Interviewer: How does a small helical binder hold a surface where greasy side chains lie among acidic groups and exposed backbone? That is the problem posed by this VOC domain-containing protein from Actinomycetes.

The target sequence, possibly one domain of the protein, is: MASFIRNVSFDCADPYALAQFWSEVIGHPVHPDSAPGDTEVVIEPPQGPRLFFQAVPEVKIVKNRVHVCLQPGDRNRDAEVDRLVALGAQVFADRRTTDGDGWVVLLDPDGNEFCLTRP

The starting minibinder, 92 residues long, is: GKSIEELKVEYLALAKIHRAQQQQIALDYAKRKKLSAEKYATQLAFVEASYQRAVRGIVAYAIRATLEANGIVTPKIQKRRRKRKKYLGHPQ

A model of the two together, with the target as the first chain:
Amino acid sequence: MASFIRNVSFDCADPYALAQFWSEVIGHPVHPDSAPGDTEVVIEPPQGPRLFFQAVPEVKIVKNRVHVCLQPGDRNRDAEVDRLVALGAQVFADRRTTDGDGWVVLLDPDGNEFCLTRP
Amino acid sequence: GKSIEELKVEYLALAKIHRAQQQQIALDYAKRKKLSAEKYATQLAFVEASYQRAVRGIVAYAIRATLEANGIVTPKIQKRRRKRKKYLGHPQ
Repeated sequence: MASFIRNVSFDCADPYALAQFWSEVIGHPVHPDSAPGDTEVVIEPPQGPRLFFQAVPEVKIVKNRVHVCLQPGDRNRDAEVDRLVALGAQVFADRRTTDGDGWVVLLDPDGNEFCLTRP
Repeated sequence: GKSIEELKVEYLALAKIHRAQQQQIALDYAKRKKLSAEKYATQLAFVEASYQRAVRGIVAYAIRATLEANGIVTPKIQKRRRKRKKYLGHPQ
């Protein structure tokens, strides 16, 4: 029997704060037992792996070699980029094309790269 | 290796570097998209908030590590504090 992906894990400065950002990104609440100051926080979507957030003192300095890739749901991709920026993401590289192709590389509040692909 | 204090100093220096990188990313984006002053200021506020969370996390780490290194243990697991106690008194 092969292994399966249990968690996508985020080492971060403030698990509760970063989890709230990702909760808004994926539209699923943090685990209801979560509180500010918790050193471990989880989001358990009904499908796919859990998002697990763990407090570490190390700061991200170099690019990640693994990153999350998102596809917009029922929302226009340009509007989704604007929504993510309003939540505190930063656009790191904007590779969108006028024909609706391409992608956007964003950073979450801790500086983790993630992508928003075409619908 | 490094002592707790040396690690704290190093992590704080790296947090400042990371803030500067994020500030530059925000500035480049504001120029490219011709953001209003208000939208640019909002992005800088996110960067500052992220920096302050990093600083607090580093300080909290150093405090915990220092206490542990000196044999002072006052840990309290917070996950169970929301469960109702069955009694105002005890025992268990």

Designer: It has to cover nonpolar patches while giving polar groups suitable partners. All structures and binding changes here come from computation, with nothing measured in a lab.

Interviewer: The first round is L14V/Q43V. Binder Leu14, in helix 1, rests against target Ile61, and Gln43, in helix 2, hydrogen-bonds to the backbone of target Val85. What happens?

Designer: Computed binding goes down sharply, and no reliable pose emerges. Valine is shorter than leucine and cannot make glutamine's side-chain hydrogen bond, so either mutation could be responsible. The starting design remains the baseline.

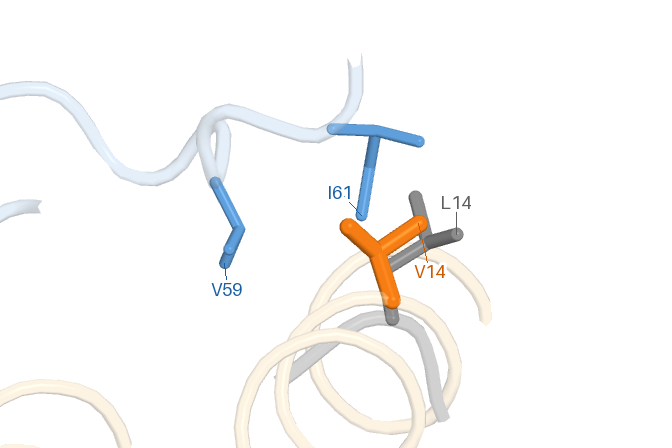
L14V overlaid on the earlier pose near Val59 and Ile61, with the old side chain gray, the new one orange and target residues blue. Throughout, dashed lines are the polar contacts of just the one model drawn; the text counts only contacts that most of the models share.

Interviewer: What about I25P/R82I? Binder Ile25 lies against target Gln90 and Phe92, while Arg82, in helix 3, has no lasting contact.

Designer: The pair is computed to be strongly unfavorable and is dropped. The binder's placement becomes uncertain. Proline may disrupt helix 1 where it meets a target strand, though its effect cannot be separated from that of R82I.

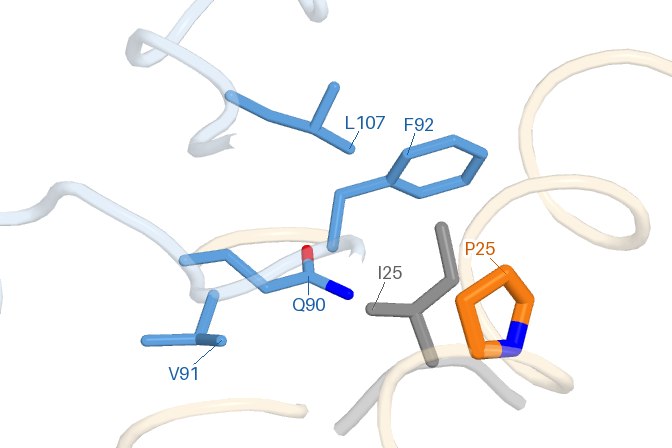
I25P near target Gln90, Val91, Phe92 and Leu107.

Interviewer: V47M changes a helix 2 valine that only grazes target Gln90. How does it fare?

Designer: It comes out far behind in the prediction, without a dependable pose, so Val47 stays. Such a faint contact does not explain the loss. Perhaps the longer methionine crowds its neighbors.

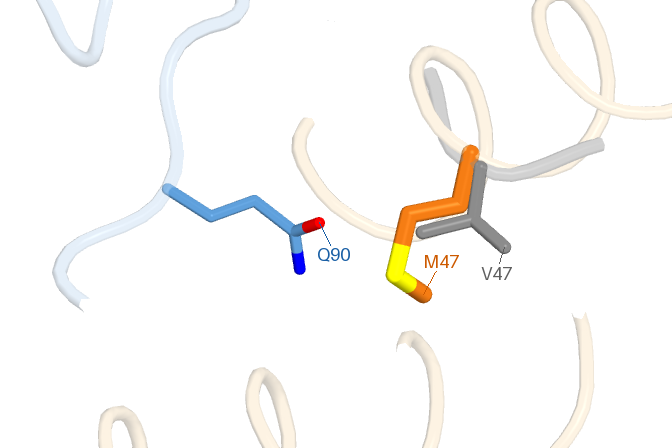
V47M beside target Gln90.

Interviewer: Then Q22R, in helix 1. Binder Gln22 hydrogen-bonds through its backbone to target Gln90, and also bonds to the backbone of target Pro109.

Designer: This is predicted to be beneficial and becomes the baseline. Arg22 keeps those links, adds hydrogen bonds to Gln90 and the backbone of target Asp108, and lies along Gln90 and target Leu107. Binder Ile17 also picks up target Ile61. Arginine probably suits this spot because its long stem covers nonpolar surface while its tip donates hydrogen bonds to backbone carbonyls.

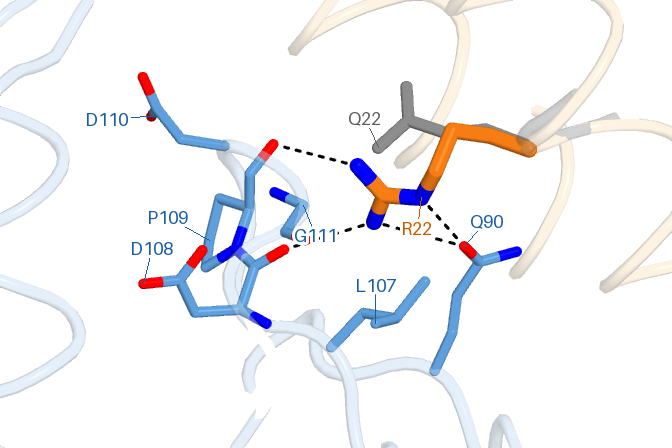
Q22R among target Gln90, Leu107, Asp108 and Pro109.

Interviewer: I17L/I25S alters that Ile17, which touches target Ile61, and Ile25, which covers target Gln90 and Phe92. What follows?

Designer: Computed binding drops steeply, and both isoleucines stay. Leu17 still meets Ile61, but Ser25 hardly reaches its partners. Binder Arg22 loses its bond to target Asp108, and scattered gains, including binder Gln21 bonding to the Ile61 backbone, do not compensate. Lost nonpolar cover at position 25 is the likelier cause, though it is not isolated.

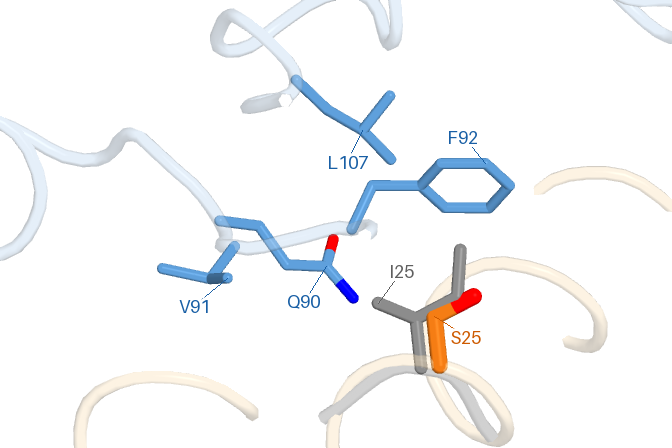
I25S facing target Gln90 and Phe92.

Interviewer: And Y61H? Binder Tyr61, in helix 2, sits against Pro57 in a target loop.

Designer: It is predicted to be highly deleterious and is discarded. No trustworthy pose remains. Aromatic faces pair well with proline rings, and histidine may be too small and polar to serve here.

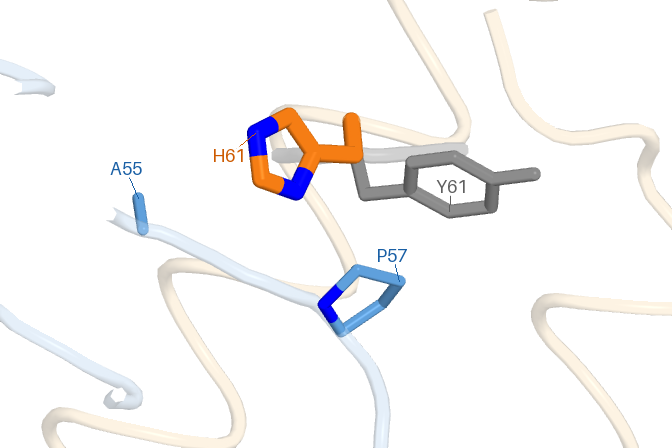
Y61H overlaid on the earlier pose by target Ala55 and Pro57.

Interviewer: Next is F46V/I58Q, both in helix 2. Phe46 covers target Ala86, Leu87 and Gly88 at a helix end, and Ile58 brushes target Pro57 and Val59.

Designer: The variant falls far behind in the prediction and is set aside. With no settled pose, I can only suggest that removing the ring, making position 58 polar, or both, costs nonpolar contact.

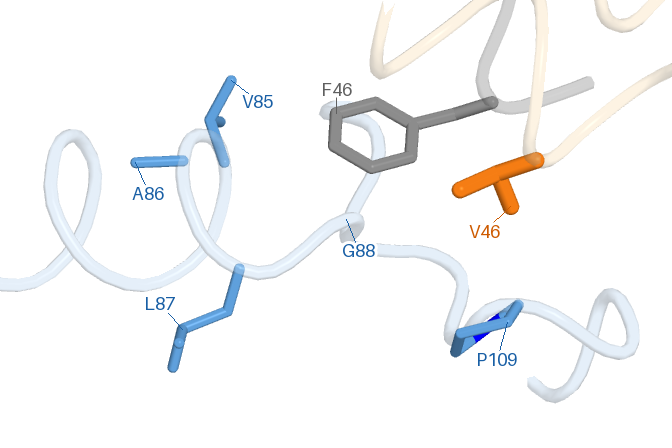
F46V near target Ala86, Leu87 and Gly88.

Interviewer: What does Y11I do? Binder Tyr11, in helix 1, leans on target Pro57 and Glu58 and hydrogen-bonds to Glu58.

Designer: Computed binding goes down heavily, so tyrosine stays. The complex has no convincing arrangement. Isoleucine offers neither a flat ring nor a hydroxyl, and this loop may need both.

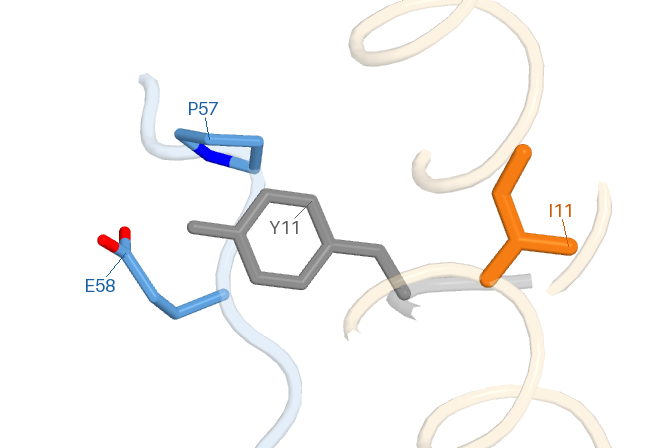
Y11I overlaid on the earlier pose beside target Pro57 and Glu58.

Interviewer: F46H puts a different ring in place of the phenylalanine over target Ala86, Leu87 and Gly88. The result?

Designer: On this baseline it is computed to be very unfavorable, and it is not kept. The pose is unresolved. A smaller, more polar ring may cover that patch less well.

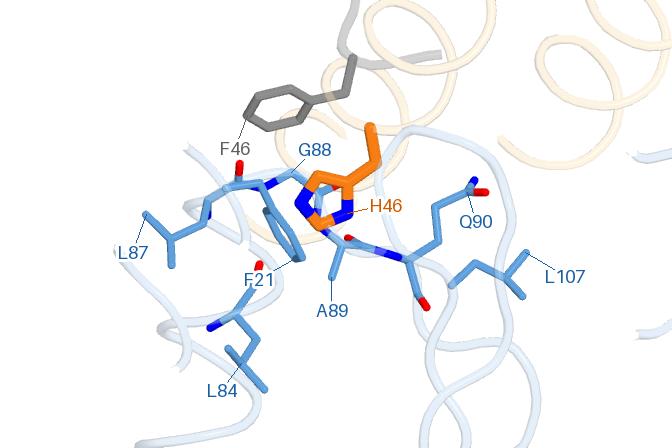
F46H overlaid on the earlier pose near target Leu87, Gly88 and Ala89.

Interviewer: Now Y61W/K76Q. Binder Tyr61 contacts target Pro57, and Lys76, in helix 3, has no steady partner.

Designer: The pair comes out ahead in the prediction and becomes the baseline. Trp61 stays on Pro57, Gln76 hydrogen-bonds to the backbone of target Gly37, and the pose shifts. Binder Lys79 now forms a salt bridge with target Asp38, and binder Arg80 meets target Glu40. A broader ring and a better-seated helix 3 could both contribute, but this round cannot divide the credit.

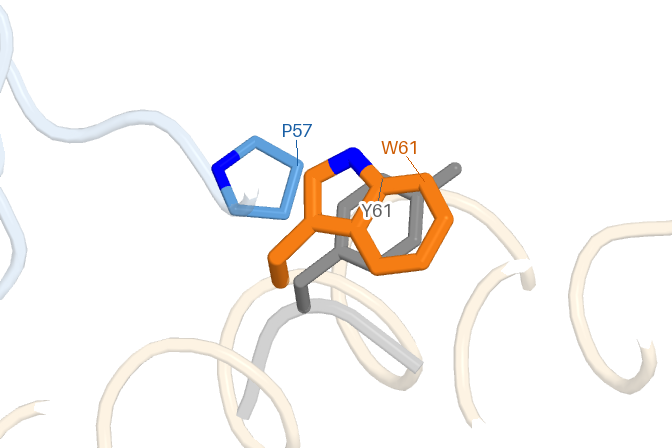
Y61W against target Pro57.

Interviewer: How about H18N/F46H? Binder His18 touches target Val59 and bonds to the backbone of target Lys60, while Phe46 covers target Ala86 through Gly88.

Designer: Together they are predicted to be neutral, and the baseline holds. Asn18 keeps the Lys60 bond but loses Val59. His46 touches Gly88 and bonds to the Ala86 backbone, while binder Arg22 slips off target Leu107. The polar contacts may be enough to offset the lost packing.

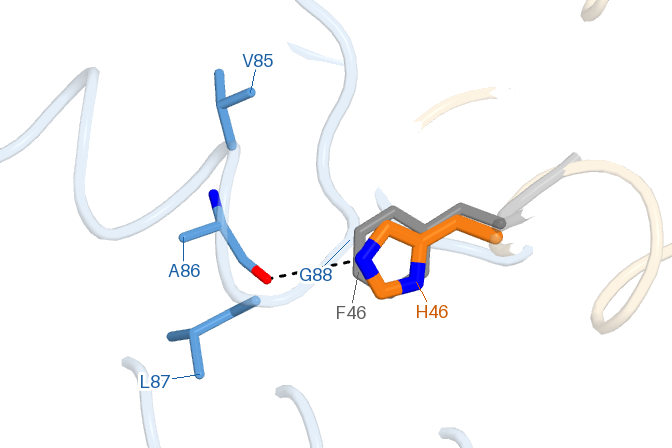
F46H, from the double mutant, near target Ala86 and Gly88.

Interviewer: And F46H alone on this baseline, replacing the same ring over target Ala86 through Gly88?

Designer: Computed binding is essentially unchanged, and Phe46 is retained. His46 touches only Gly88. Since this mutation was so costly earlier, its effect seems to depend on the rest of the interface. Perhaps the shifted pose leans less on this patch.

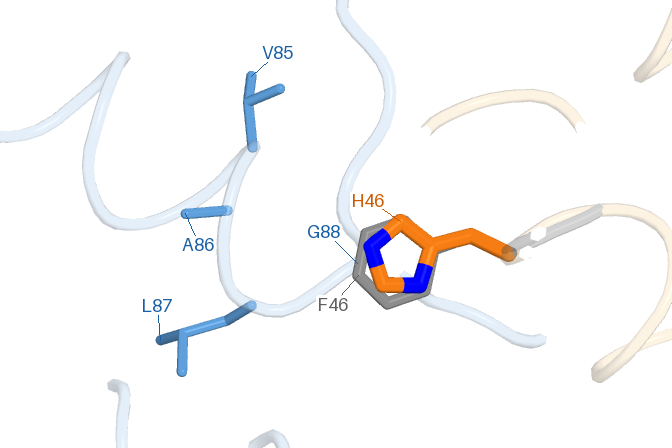
F46H alone, beside target Ala86, Leu87 and Gly88.

Interviewer: F46I/S50A changes that phenylalanine along with binder Ser50, which hydrogen-bonds to the backbone of target Pro109.

Designer: That combination is predicted to be severely deleterious and is rejected. It yields no credible pose. Position 46 may need a flat ring, or the serine's hydroxyl may matter, but the two losses are confounded.

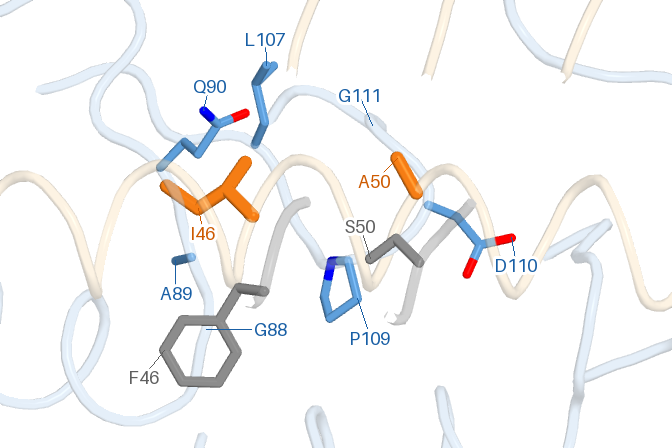
F46I/S50A overlaid on the earlier pose near target Gly88, Gln90 and Pro109.

Interviewer: What of R22I/R64Q? Binder Arg22 engages target Gln90, Leu107, Asp108 and Pro109, and Arg64, in helix 2, rests on target Thr39.

Designer: Computed binding goes down, so both arginines stay. Ile22 retains only packing against Gln90, and Gln64 scarcely reaches Thr39. Binder Gln76 loses its bond to target Gly37, and Arg80 its salt bridge to target Glu40. The missing hydrogen bonds at position 22 are a plausible cause, though R64Q may share the blame.

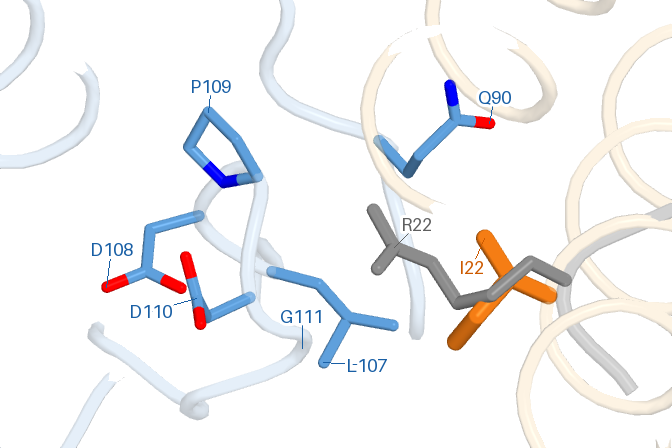
R22I near target Gln90, Leu107, Asp108 and Pro109.

Interviewer: Q76E puts an acid where binder Gln76 bonds to the backbone of target Gly37. What changes?

Designer: It comes out level in the prediction and is not adopted. Glu76 has no persistent contact, so that bond looks dispensable. This hints that Trp61, or simply removing Lys76, mattered more in the earlier gain.

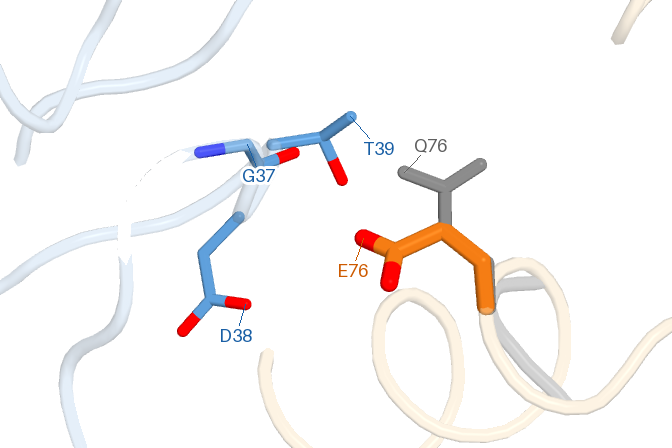
Q76E near target Gly37, Asp38 and Thr39.

Interviewer: And R80H? Binder Arg80, in helix 3, lies against target Glu40 and forms a salt bridge with it.

Designer: The mutation is computed to make little difference, leaving the baseline as it is. His80 still touches Glu40 and hydrogen-bonds to it and to target Thr39, while binder Arg84 loses its own bridge to Glu40. Hydrogen bonds can apparently stand in for charge pairing here.

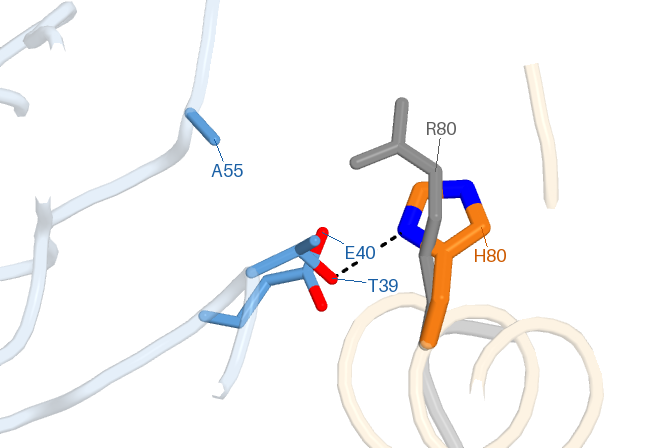
R80H beside target Thr39 and Glu40.

Interviewer: Y29V replaces the helix 1 tyrosine that sits on target Val91. How does that go?

Designer: It is predicted to be neutral, and Tyr29 remains. Val29 only skims Val91. Binder Leu14 gains target Val59, while His18 loses its bond to target Lys60. The ring at position 29 seems to contribute little.

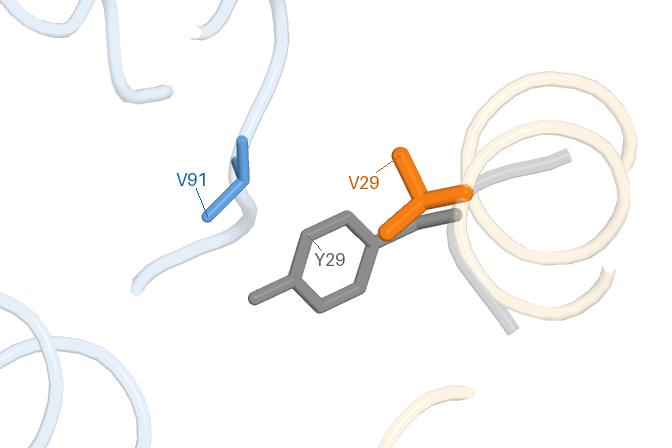
Y29V next to target Val91.

Interviewer: Consider Y11R, at the binder tyrosine that contacts target Pro57 and hydrogen-bonds to Glu58.

Designer: It is computed to be strongly unfavorable and is not carried forward. Arginine could in principle pair with Glu58, yet no clear pose appears. Taken with Y11I, this suggests that neither charge nor nonpolar bulk replaces the tyrosine ring and hydroxyl.

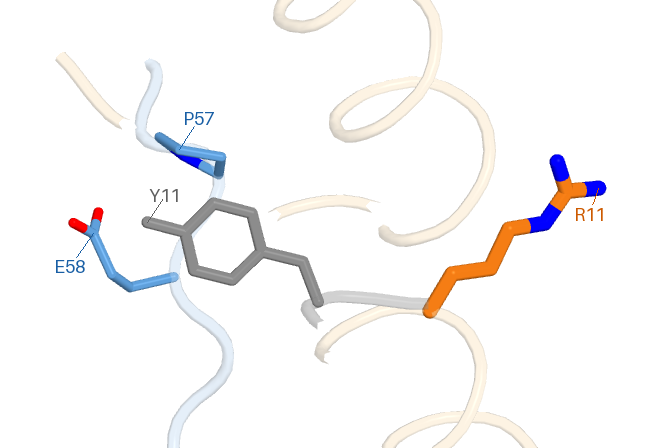
Y11R overlaid on the earlier pose near target Pro57 and Glu58.

Interviewer: What about R22Y, at the arginine that contacts target Gln90 and Leu107 and bonds to the Asp108 and Pro109 backbone?

Designer: It comes out behind in the prediction, so Arg22 stays. Tyr22 keeps its backbone bond to Gln90 and touches Leu107, but the other hydrogen bonds vanish. Further along, binder Leu14 gains target Val59, but Tyr11 loses its bond to target Glu58, and Ile17 and Ile58 lose their packing. As with isoleucine, bulk seems a poor substitute for arginine's hydrogen-bond donors.

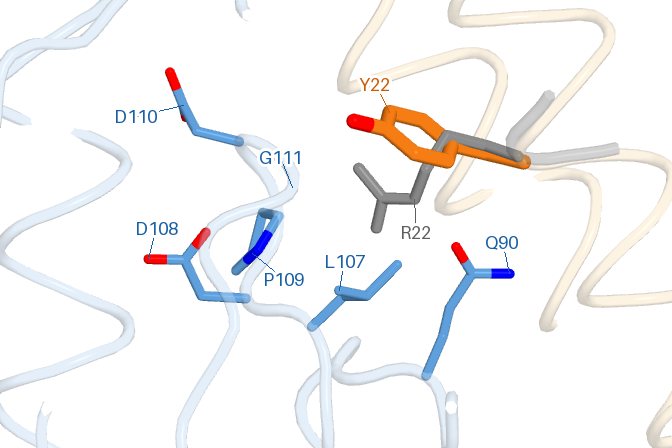
R22Y among target Gln90, Leu107, Asp108 and Pro109.

Interviewer: Which design is best overall?

Designer: The one carrying Q22R/Y61W/K76Q. It comes out far ahead of the start in the prediction, with a confidently modelled interface.

Its sequence is: GKSIEELKVEYLALAKIHRAQRQQIALDYAKRKKLSAEKYATQLAFVEASYQRAVRGIVAWAIRATLEANGIVTPQIQKRRRKRKKYLGHPQ

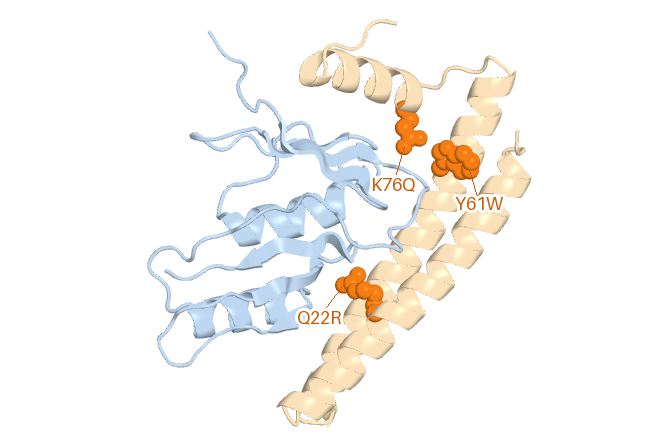
The final complex, with the target pale blue, the binder pale orange and the side chains that differ from the start as orange spheres.

Interviewer: So what does this target want from a binder?

Designer: The predictions favor arginine at binder position 22, reaching across target Gln90 and Leu107 to the backbone of Asp108 and Pro109. Around target Pro57 and Glu58, they favor large aromatics, with tyrosine at binder position 11 and tryptophan at 61. Binder Leu14, Ile17 and Ile25 supply nonpolar cover for target Ile61 and Phe92, and Phe46 and Ser50 are worth keeping, although the evidence for these comes mostly from paired mutations.

In the final model, helix 3 sets Lys79, Arg80, Lys83 and Arg84 against the target's acidic Asp33, Asp38 and Glu40, while binder Tyr87 and Leu88 cover target Phe52. Of those, only Arg80 is varied, and it tolerates histidine. Binder positions 18, 29 and 76 also look forgiving.

The predictions argue against isoleucine or arginine at binder position 11, histidine at 61, methionine at 47 and tyrosine at 22. They also suggest avoiding proline or serine at 25 and branched aliphatic side chains at 46, where even histidine is tolerated only once the pose has shifted.